Q: The target is arsenate reductase from Flammeovirgaceae: MHKIGDPSTIELYVRKDEYKDKQTIALAKSLGRNVHVHDIGTDAFTKTIWKDILKKLNLTPKELMNKANPYYQKNIRGKDFDSEGWLDVLMHHPFLIKAPIAVWKNKVKLLNSPQDLLKI

The starting design is a 94-residue minibinder: SKSERRYMKSELKQVKDRFKKLKKRLEAGEEDLEDSTFVVVALHNYLLELLESSGDEDIKKLSKEAKKLQKAIEKLGEQVEENKERERRRRRRQ

Predicted starting complex, target first:
């Protein structure tokens, strides 16, 4: 134990029960990184965390929502809020947040597929 | 463009390096076989994405190397599945 590497810690915001997200976790581990998993469906998050993620993604809170979700279509579509209001909507409906999201060395990427991890 | 070609070469090298690392771990018995299946699929899909984004004539040589790597990744996937089956047989004999 005399060699100290600087393992990169990657933060993954996922839904642990989703197959695609399980693949993402497995791939991140295979890259030799220290992986910290956040389950969007069960874990508590602060507005500060999501504000930082959104800023780095260059997305509004509305853009980070899965608009194809029936709940969004029935209850949210067509409504208009300011930026903080949309953040409140996102925070109260975490099941609408698009995933997986990878955070590494101040870079943030919304992953369309697990292999997008290789693009970070 | 030249910067796109440099990017593609770099990404192909990363896929190749990740493939070699996974193969080494499999040979050493240091892998979760289910996780290895996921990694093989991810590497294969990323390689396909790189090939689809290439349209430069200078990329034809890279295409040959990528196809060789693709075949190697496919073979590793078959090995992973064989290893999973061998593990099942070994355990059931007990």
């Amino acid at each position: 134990m005399h060699k100290i590497g600087d393992p990169s810690t990657i933060e993954l915001y996922v839904r642990k029960d989703e197959y695609k997200d399980k693949q993402t976790i497995a791939l991140a581990k295979s890259l030799g990184r220290n992986v910290h998993v956040h389950d969007i469906g069960t874990d508590a998050f602060t507005k500060t965390i999501w504000k930082d993620i959104l800023k780095k993604l260059n997305l509004t809170p509305k853009e980070l929502m899965n608009k194809a979700n029936p709940y969004y279509q029935k209850n949210i579509r067509g409504k208009d809020f300011d930026s903080e209001g949309w953040l409140d909507v996102l925070m109260h409906h975490p099941f609408l947040i698009k995933a997986p999201i990878a955070v590494w060395k101040n870079k943030v990427k919304l992953l369309n597929s697990p292999q997008d991890l290789l693009k970070i | 463009s030249k910067s796109e070609r440099r990017y593609m070469k770099s990404e192909l090298k990363q896929v190749k390096d990740r493939f070699k690392k996974l193969k080494k771990r499999l040979e050493a018995g240091e892998e979760d076989l289910e996780d290895s299946t996921f990694v093989v699929v991810a590497l294969h899909n990323y390689l396909l994405e790189l090939l689809e984004s290439s349209g430069d004539e200078d990329i034809k040589k890279l295409s040959k190397e990528a196809k060789k790597l693709q075949k190697a990744i496919e073979k590793l996937g078959e090995q992973v599945e064989e290893n999973k089956e061998r593990e099942r047989r070994r355990r059931r004999r007990q």

Where do they meet?

A: The binder's second helix lies against a mostly helical target surface, made of one stretch from Tyr19 to Leu31 and another around Gln115, Leu118 and Lys119. Its first helix adds a contact with target Leu31. All structures and changes in binding here are predicted, not measured. Each round edits the parent sequence, meaning the best binder so far.

Q: Do Lys21→His and Tyr46→His together reduce the binder's predicted hold on the target?

A: Yes, the modelled hold is reduced. Binder Lys21 only grazes target Ser30, whereas Tyr46 rests against target Gln115, Leu118 and Lys119. The variant has no reliable placement. The smaller histidine may cover the patch at 46 poorly, but the two effects cannot be separated.

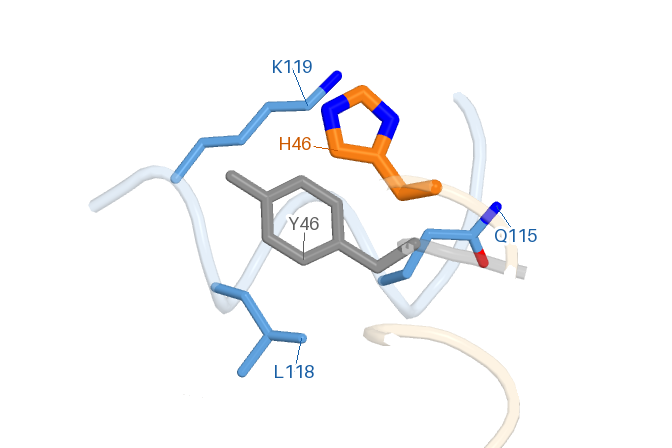
Tyr46→His overlaid on the parent pose by target Gln115, Leu118 and Lys119, with the old side chain gray, the new orange and target residues blue. Each close-up shows one of several predicted models, with close polar atoms joined by dashes; the discussion ignores those that don't recur across predictions.

Q: Rate Phe38→Asp as positive, negative or null for predicted affinity.

A: Negative, most likely. The binder's phenylalanine lies against target Tyr19, Gln23 and Ala26, and with aspartate no convincing complex emerges. A short, charged side chain probably cannot replace that nonpolar cover.

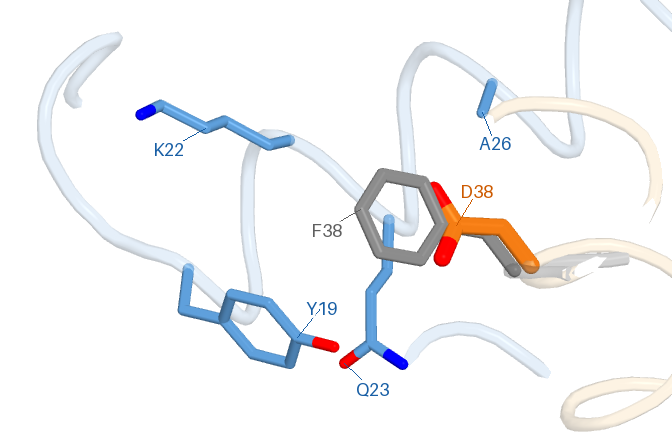
Phe38→Asp overlaid on the parent pose near target Tyr19, Lys22, Gln23 and Ala26.

Q: Statement: Ala42→Asn would impair recognition of the target. True?

A: True, recognition is predicted to suffer. Binder Ala42 nestles against target Leu27 and Gln115, while the variant's position is uncertain. Burying a polar amide beside leucine is plausibly costly.

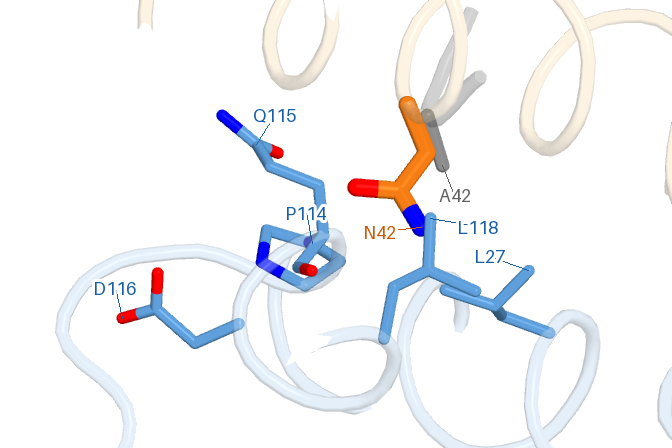
Ala42→Asn overlaid on the parent pose near target Leu27, Pro114 and Gln115.

Q: True or false: Tyr7→Ile strengthens predicted binding.

A: False; computed binding is essentially unchanged. Neither side chain at this first-helix position keeps a steady contact with the target, and the parent sequence stays as it is.

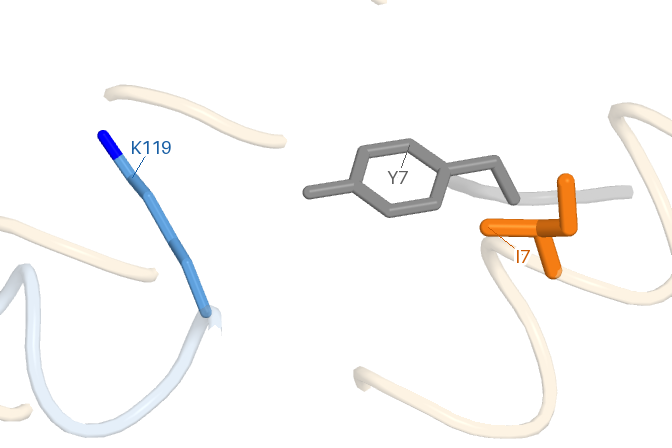
Tyr7→Ile, shown with target Lys119.

Q: Do Lys21→Met and Ala42→Ser loosen the modelled hold?

A: Yes, it is predicted to loosen, with no dependable pose. The binder gives up a lysine that brushes target Ser30 and puts a hydroxyl where alanine meets target Leu27 and Gln115. Polarity at 42 may again be the trouble, although methionine could contribute.

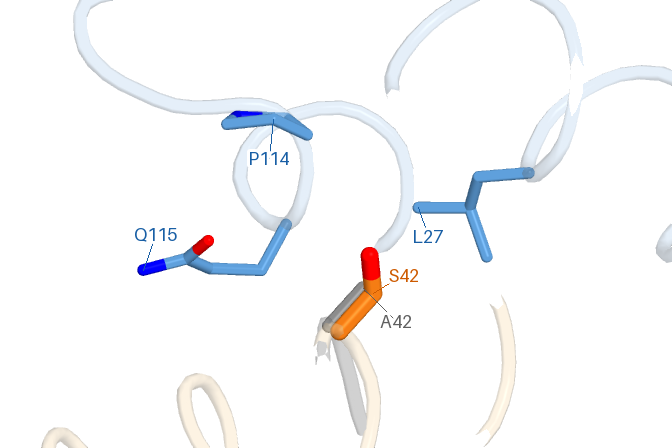
Ala42→Ser overlaid on the parent pose near target Leu27, Pro114 and Gln115.

Q: Is Ala42→Val positive, negative or null for predicted affinity?

A: Strongly positive, most likely. Where alanine touches target Leu27 and Gln115, valine meets Gln23, Pro114 and Gln115, spanning both stretches of the site. Its extra nonpolar bulk seems to fill the space better.

Other contacts shift too. Binder Asp35 gains a salt bridge to target Lys29, and binder Val39 reaches target Ala26. Binder Asn45 leaves target Gln115, and binder Glu49 moves away from the like charge of target Asp116. This variant becomes the parent sequence.

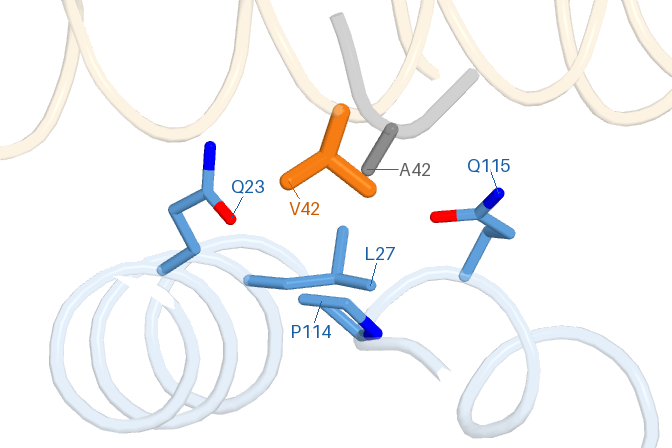
Ala42→Val among target Gln23, Leu27, Pro114 and Gln115.

Q: Statement: Asp35→Asn would impair recognition. True?

A: True, predicted recognition is badly impaired. Binder Asp35, early in the second helix, touches target Ala26 and pairs with Lys29. Asparagine is similar in size but neutral, and gives no trustworthy pose, which suggests the negative charge matters.

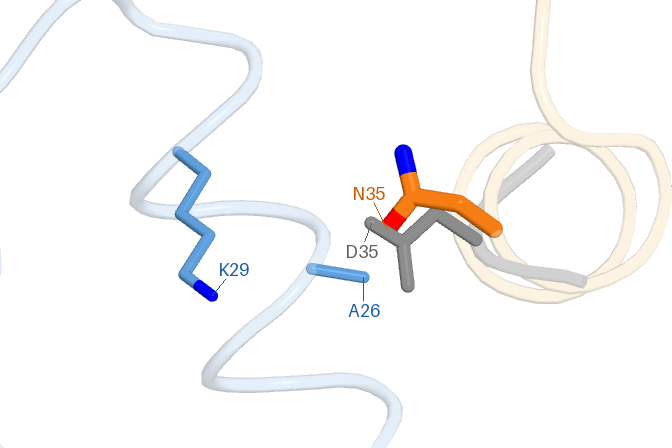
Asp35→Asn beside target Ala26 and Lys29.

Q: True or false: Glu31→Ser with Asp35→Tyr strengthens predicted binding.

A: False; modelled binding gets much weaker, and the placement is unresolved. Glu31, in a binder loop, scarcely reaches target Ser30. Tyrosine at 35 removes the charge facing target Lys29 and adds bulk by Ala26. That fits the asparagine result, though the loop edit may share the blame.

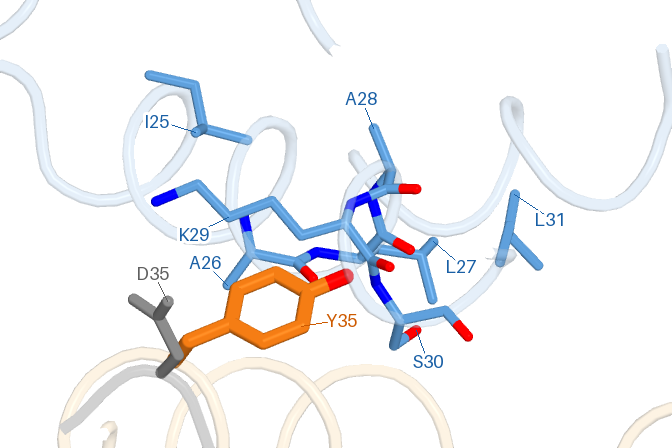
Asp35→Tyr overlaid on the parent pose near target Ala26, Lys29 and Ser30.

Q: Do Glu31→Ser, Phe38→Gln, Val42→Ile and Glu49→Asp reduce the predicted hold?

A: Yes, the computed hold drops sharply, leaving no credible pose. Besides the loop change, the binder's ring against target Tyr19, Lys22, Gln23 and Ala26 turns polar, and its side chain beside target Pro114 grows. Binder Glu49, which hydrogen-bonds to target Gln115 and forms a salt bridge with Lys119, is shortened. Any of these could be responsible.

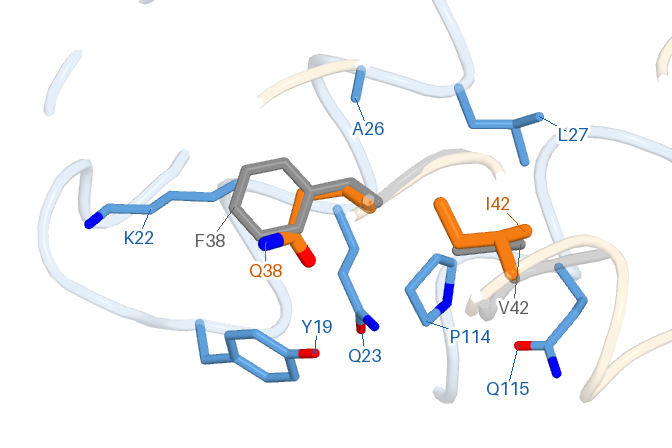
Val42→Ile and Phe38→Gln near target Tyr19, Gln23, Ala26, Pro114 and Gln115.

Q: How do Arg18→Ile and Phe38→Met rate for predicted affinity?

A: Positive, most likely, and both are carried forward. The partners stay the same: target Leu31 for binder position 18, and target Tyr19, Lys22, Gln23 and Ala26 for 38. Isoleucine offers leucine a fully nonpolar neighbour, and flexible methionine may settle more easily than a ring, but neither edit can be credited alone.

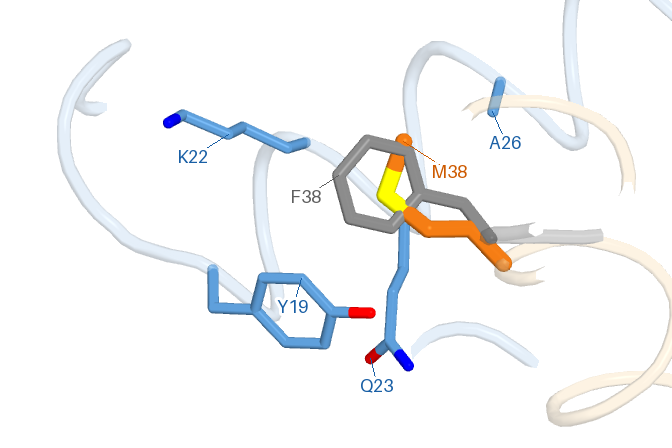
Phe38→Met against target Tyr19, Lys22, Gln23 and Ala26.

Q: Statement: Val40→Leu would impair recognition. True?

A: Not true; recognition is expected to improve, so leucine joins the parent sequence. Neither residue steadily touches the target, and contacts do not explain the gain. Leucine favors helices more than valine does, so it might steady the binder's second helix.

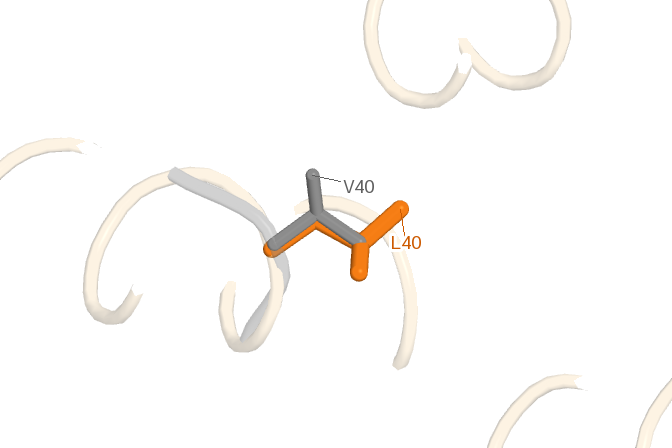
Val40→Leu, with no target residue close enough to draw.

Q: True or false: Met38→Phe with Leu43→Val strengthens predicted binding.

A: False; modelled binding is far weaker, with no settled pose. Binder position 38, facing target Tyr19, Lys22, Gln23 and Ala26, returns to a ring that earlier parent sequences accommodate. Suspicion therefore also falls on shortening binder Leu43, although it only skims target Leu27 and Leu118.

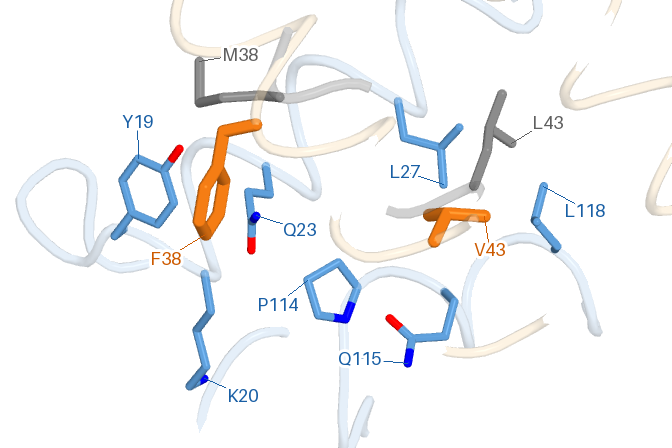
Met38→Phe and Leu43→Val overlaid on the parent pose near target Tyr19, Gln23, Leu27 and Leu118.

Q: Do Val42→Ala and Tyr46→Asp weaken the modelled hold?

A: Yes, it is predicted to weaken greatly, and the binder cannot be placed reliably. Alanine undoes the favorable valine against target Gln23, Pro114 and Gln115. Aspartate removes the ring covering target Gln115, Leu118 and Lys119, and brings a charge near target Asp116. Both plausibly hurt.

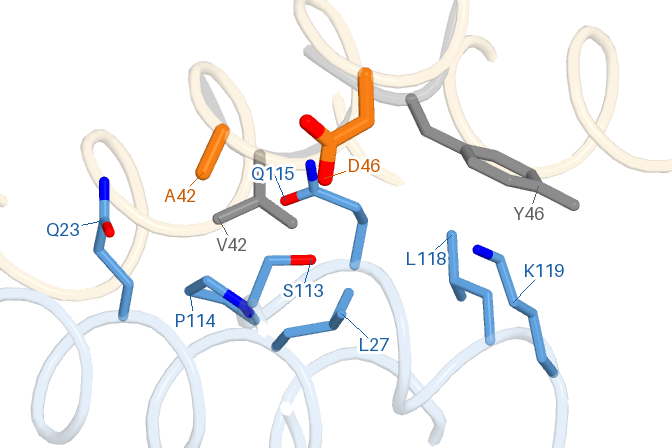
Val42→Ala and Tyr46→Asp overlaid on the parent pose near target Pro114, Gln115, Leu118 and Lys119.

Q: Rate Ile18→Val, Leu43→Met, Tyr46→His and Glu49→Asn together for predicted affinity.

A: Strongly negative, most likely. Binder position 18 trades target Leu31 for Leu27, which Met43 also presses against. His46 keeps target Gln115 but loses Leu118 and Lys119. Asn49 hardly reaches target Gln115, and the hydrogen bond and the salt bridge to Lys119 disappear. The losses at 46 and 49 look the likeliest cause, though neither is isolated.

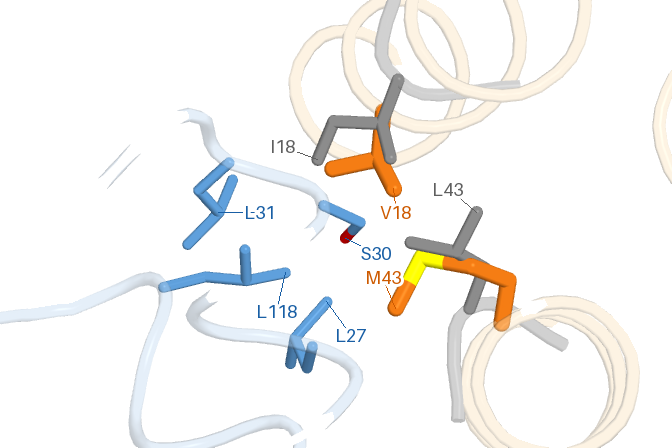
Ile18→Val and Leu43→Met near target Leu27, Ser30, Leu31 and Leu118.

Q: Statement: Val42→Ala with Tyr46→Arg would impair recognition. True?

A: True, predicted recognition is severely impaired. In place of valine's snug contacts, binder Ala42 only brushes target Gln23, Leu27 and Gln115. Binder Arg46 retains tyrosine's partners but sets a positive charge beside target Lys119. A new backbone hydrogen bond between binder Met38 and target Gln23 apparently cannot offset the looser packing and likely repulsion.

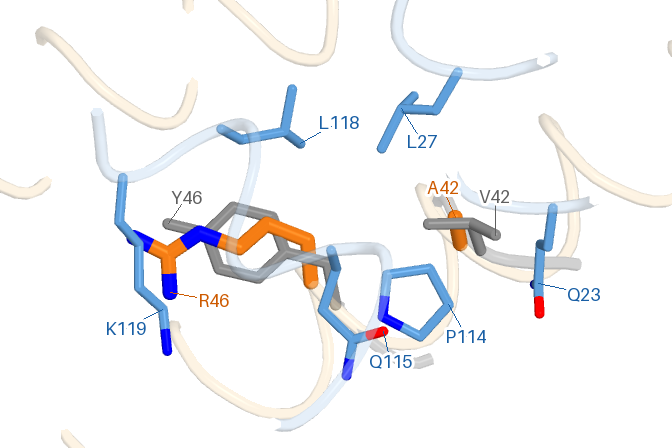
Tyr46→Arg and Val42→Ala near target Gln23, Leu27, Gln115, Leu118 and Lys119.

Q: True or false: Met8→Leu, Lys21→Arg, Glu82→Lys and Asn83→Gln strengthen predicted binding.

A: True, computed binding improves, and all four enter the parent sequence. Binder Lys21 has no steady partner at this stage, whereas arginine hydrogen-bonds to the backbone of target Ser30. Binder Ile18 also gains target Leu118. Position 8 in the first helix and positions 82 and 83 in the third make no lasting target contact before or after. Arginine's reach is the most visible explanation, but its share is unknown.

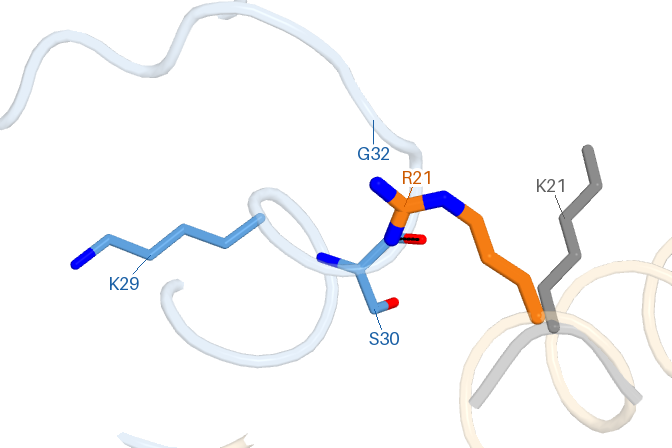
Lys21→Arg beside target Lys29, Ser30 and Gly32.

Q: Does Val39→Trp reduce the predicted hold?

A: Yes, the modelled hold falls steeply. Binder Val39 fits against target Ala26, Leu27 and Ser30, and tryptophan yields no convincing pose. Its double ring is probably too large for so close a meeting of helices.

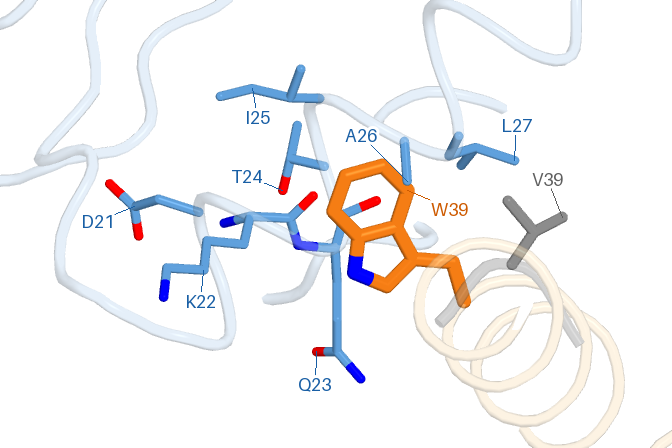
Val39→Trp overlaid on the parent pose near target Gln23, Ala26 and Leu27.

Q: Which design comes out best overall?

A: The one carrying Met8→Leu, Arg18→Ile, Lys21→Arg, Phe38→Met, Val40→Leu, Ala42→Val, Glu82→Lys and Asn83→Gln. It is predicted to bind far better than the start, with a confidently modelled interface. Its sequence is: SKSERRYLKSELKQVKDIFKRLKKRLEAGEEDLEDSTMVLVVLHNYLLELLESSGDEDIKKLSKEAKKLQKAIEKLGEQVEKQKERERRRRRRQ

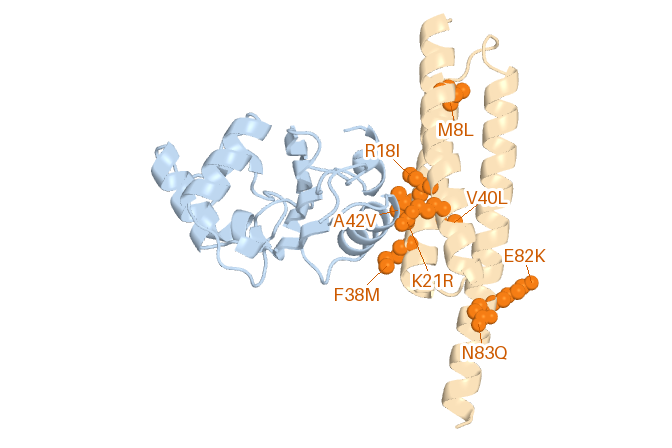
The final complex, with the target pale blue, the binder pale orange and side chains that differ from the start as orange spheres.

Q: What does this target want from a binder?

A: The predictions favor a closely fitted, largely nonpolar face on the binder's second helix. Valine at 42, against target Gln23, Pro114 and Gln115, gives the clearest single gain. Beside it belong a compact valine at 39, facing target Ala26, Leu27 and Ser30, and a sizeable nonpolar residue such as methionine at 38, by target Tyr19. Tyrosine at 46 covers target Gln115, Leu118 and Lys119, although its replacements always come with other edits.

At the edges, the models favor acids: glutamate at 49 for target Gln115 and Lys119, and aspartate at 35, even though its salt bridge to target Lys29 is absent from the final model. The first helix contributes Ile18 against target Leu31 and Leu118, and Arg21 reaching the backbone of target Ser30. Leucine at 40 appears to help indirectly.

The predictions argue against polar side chains at 38 or 42, great bulk at 39 and a neutral residue at 35. More tentatively, they discourage histidine or a charge at 46, and shorter side chains at 43 or 49.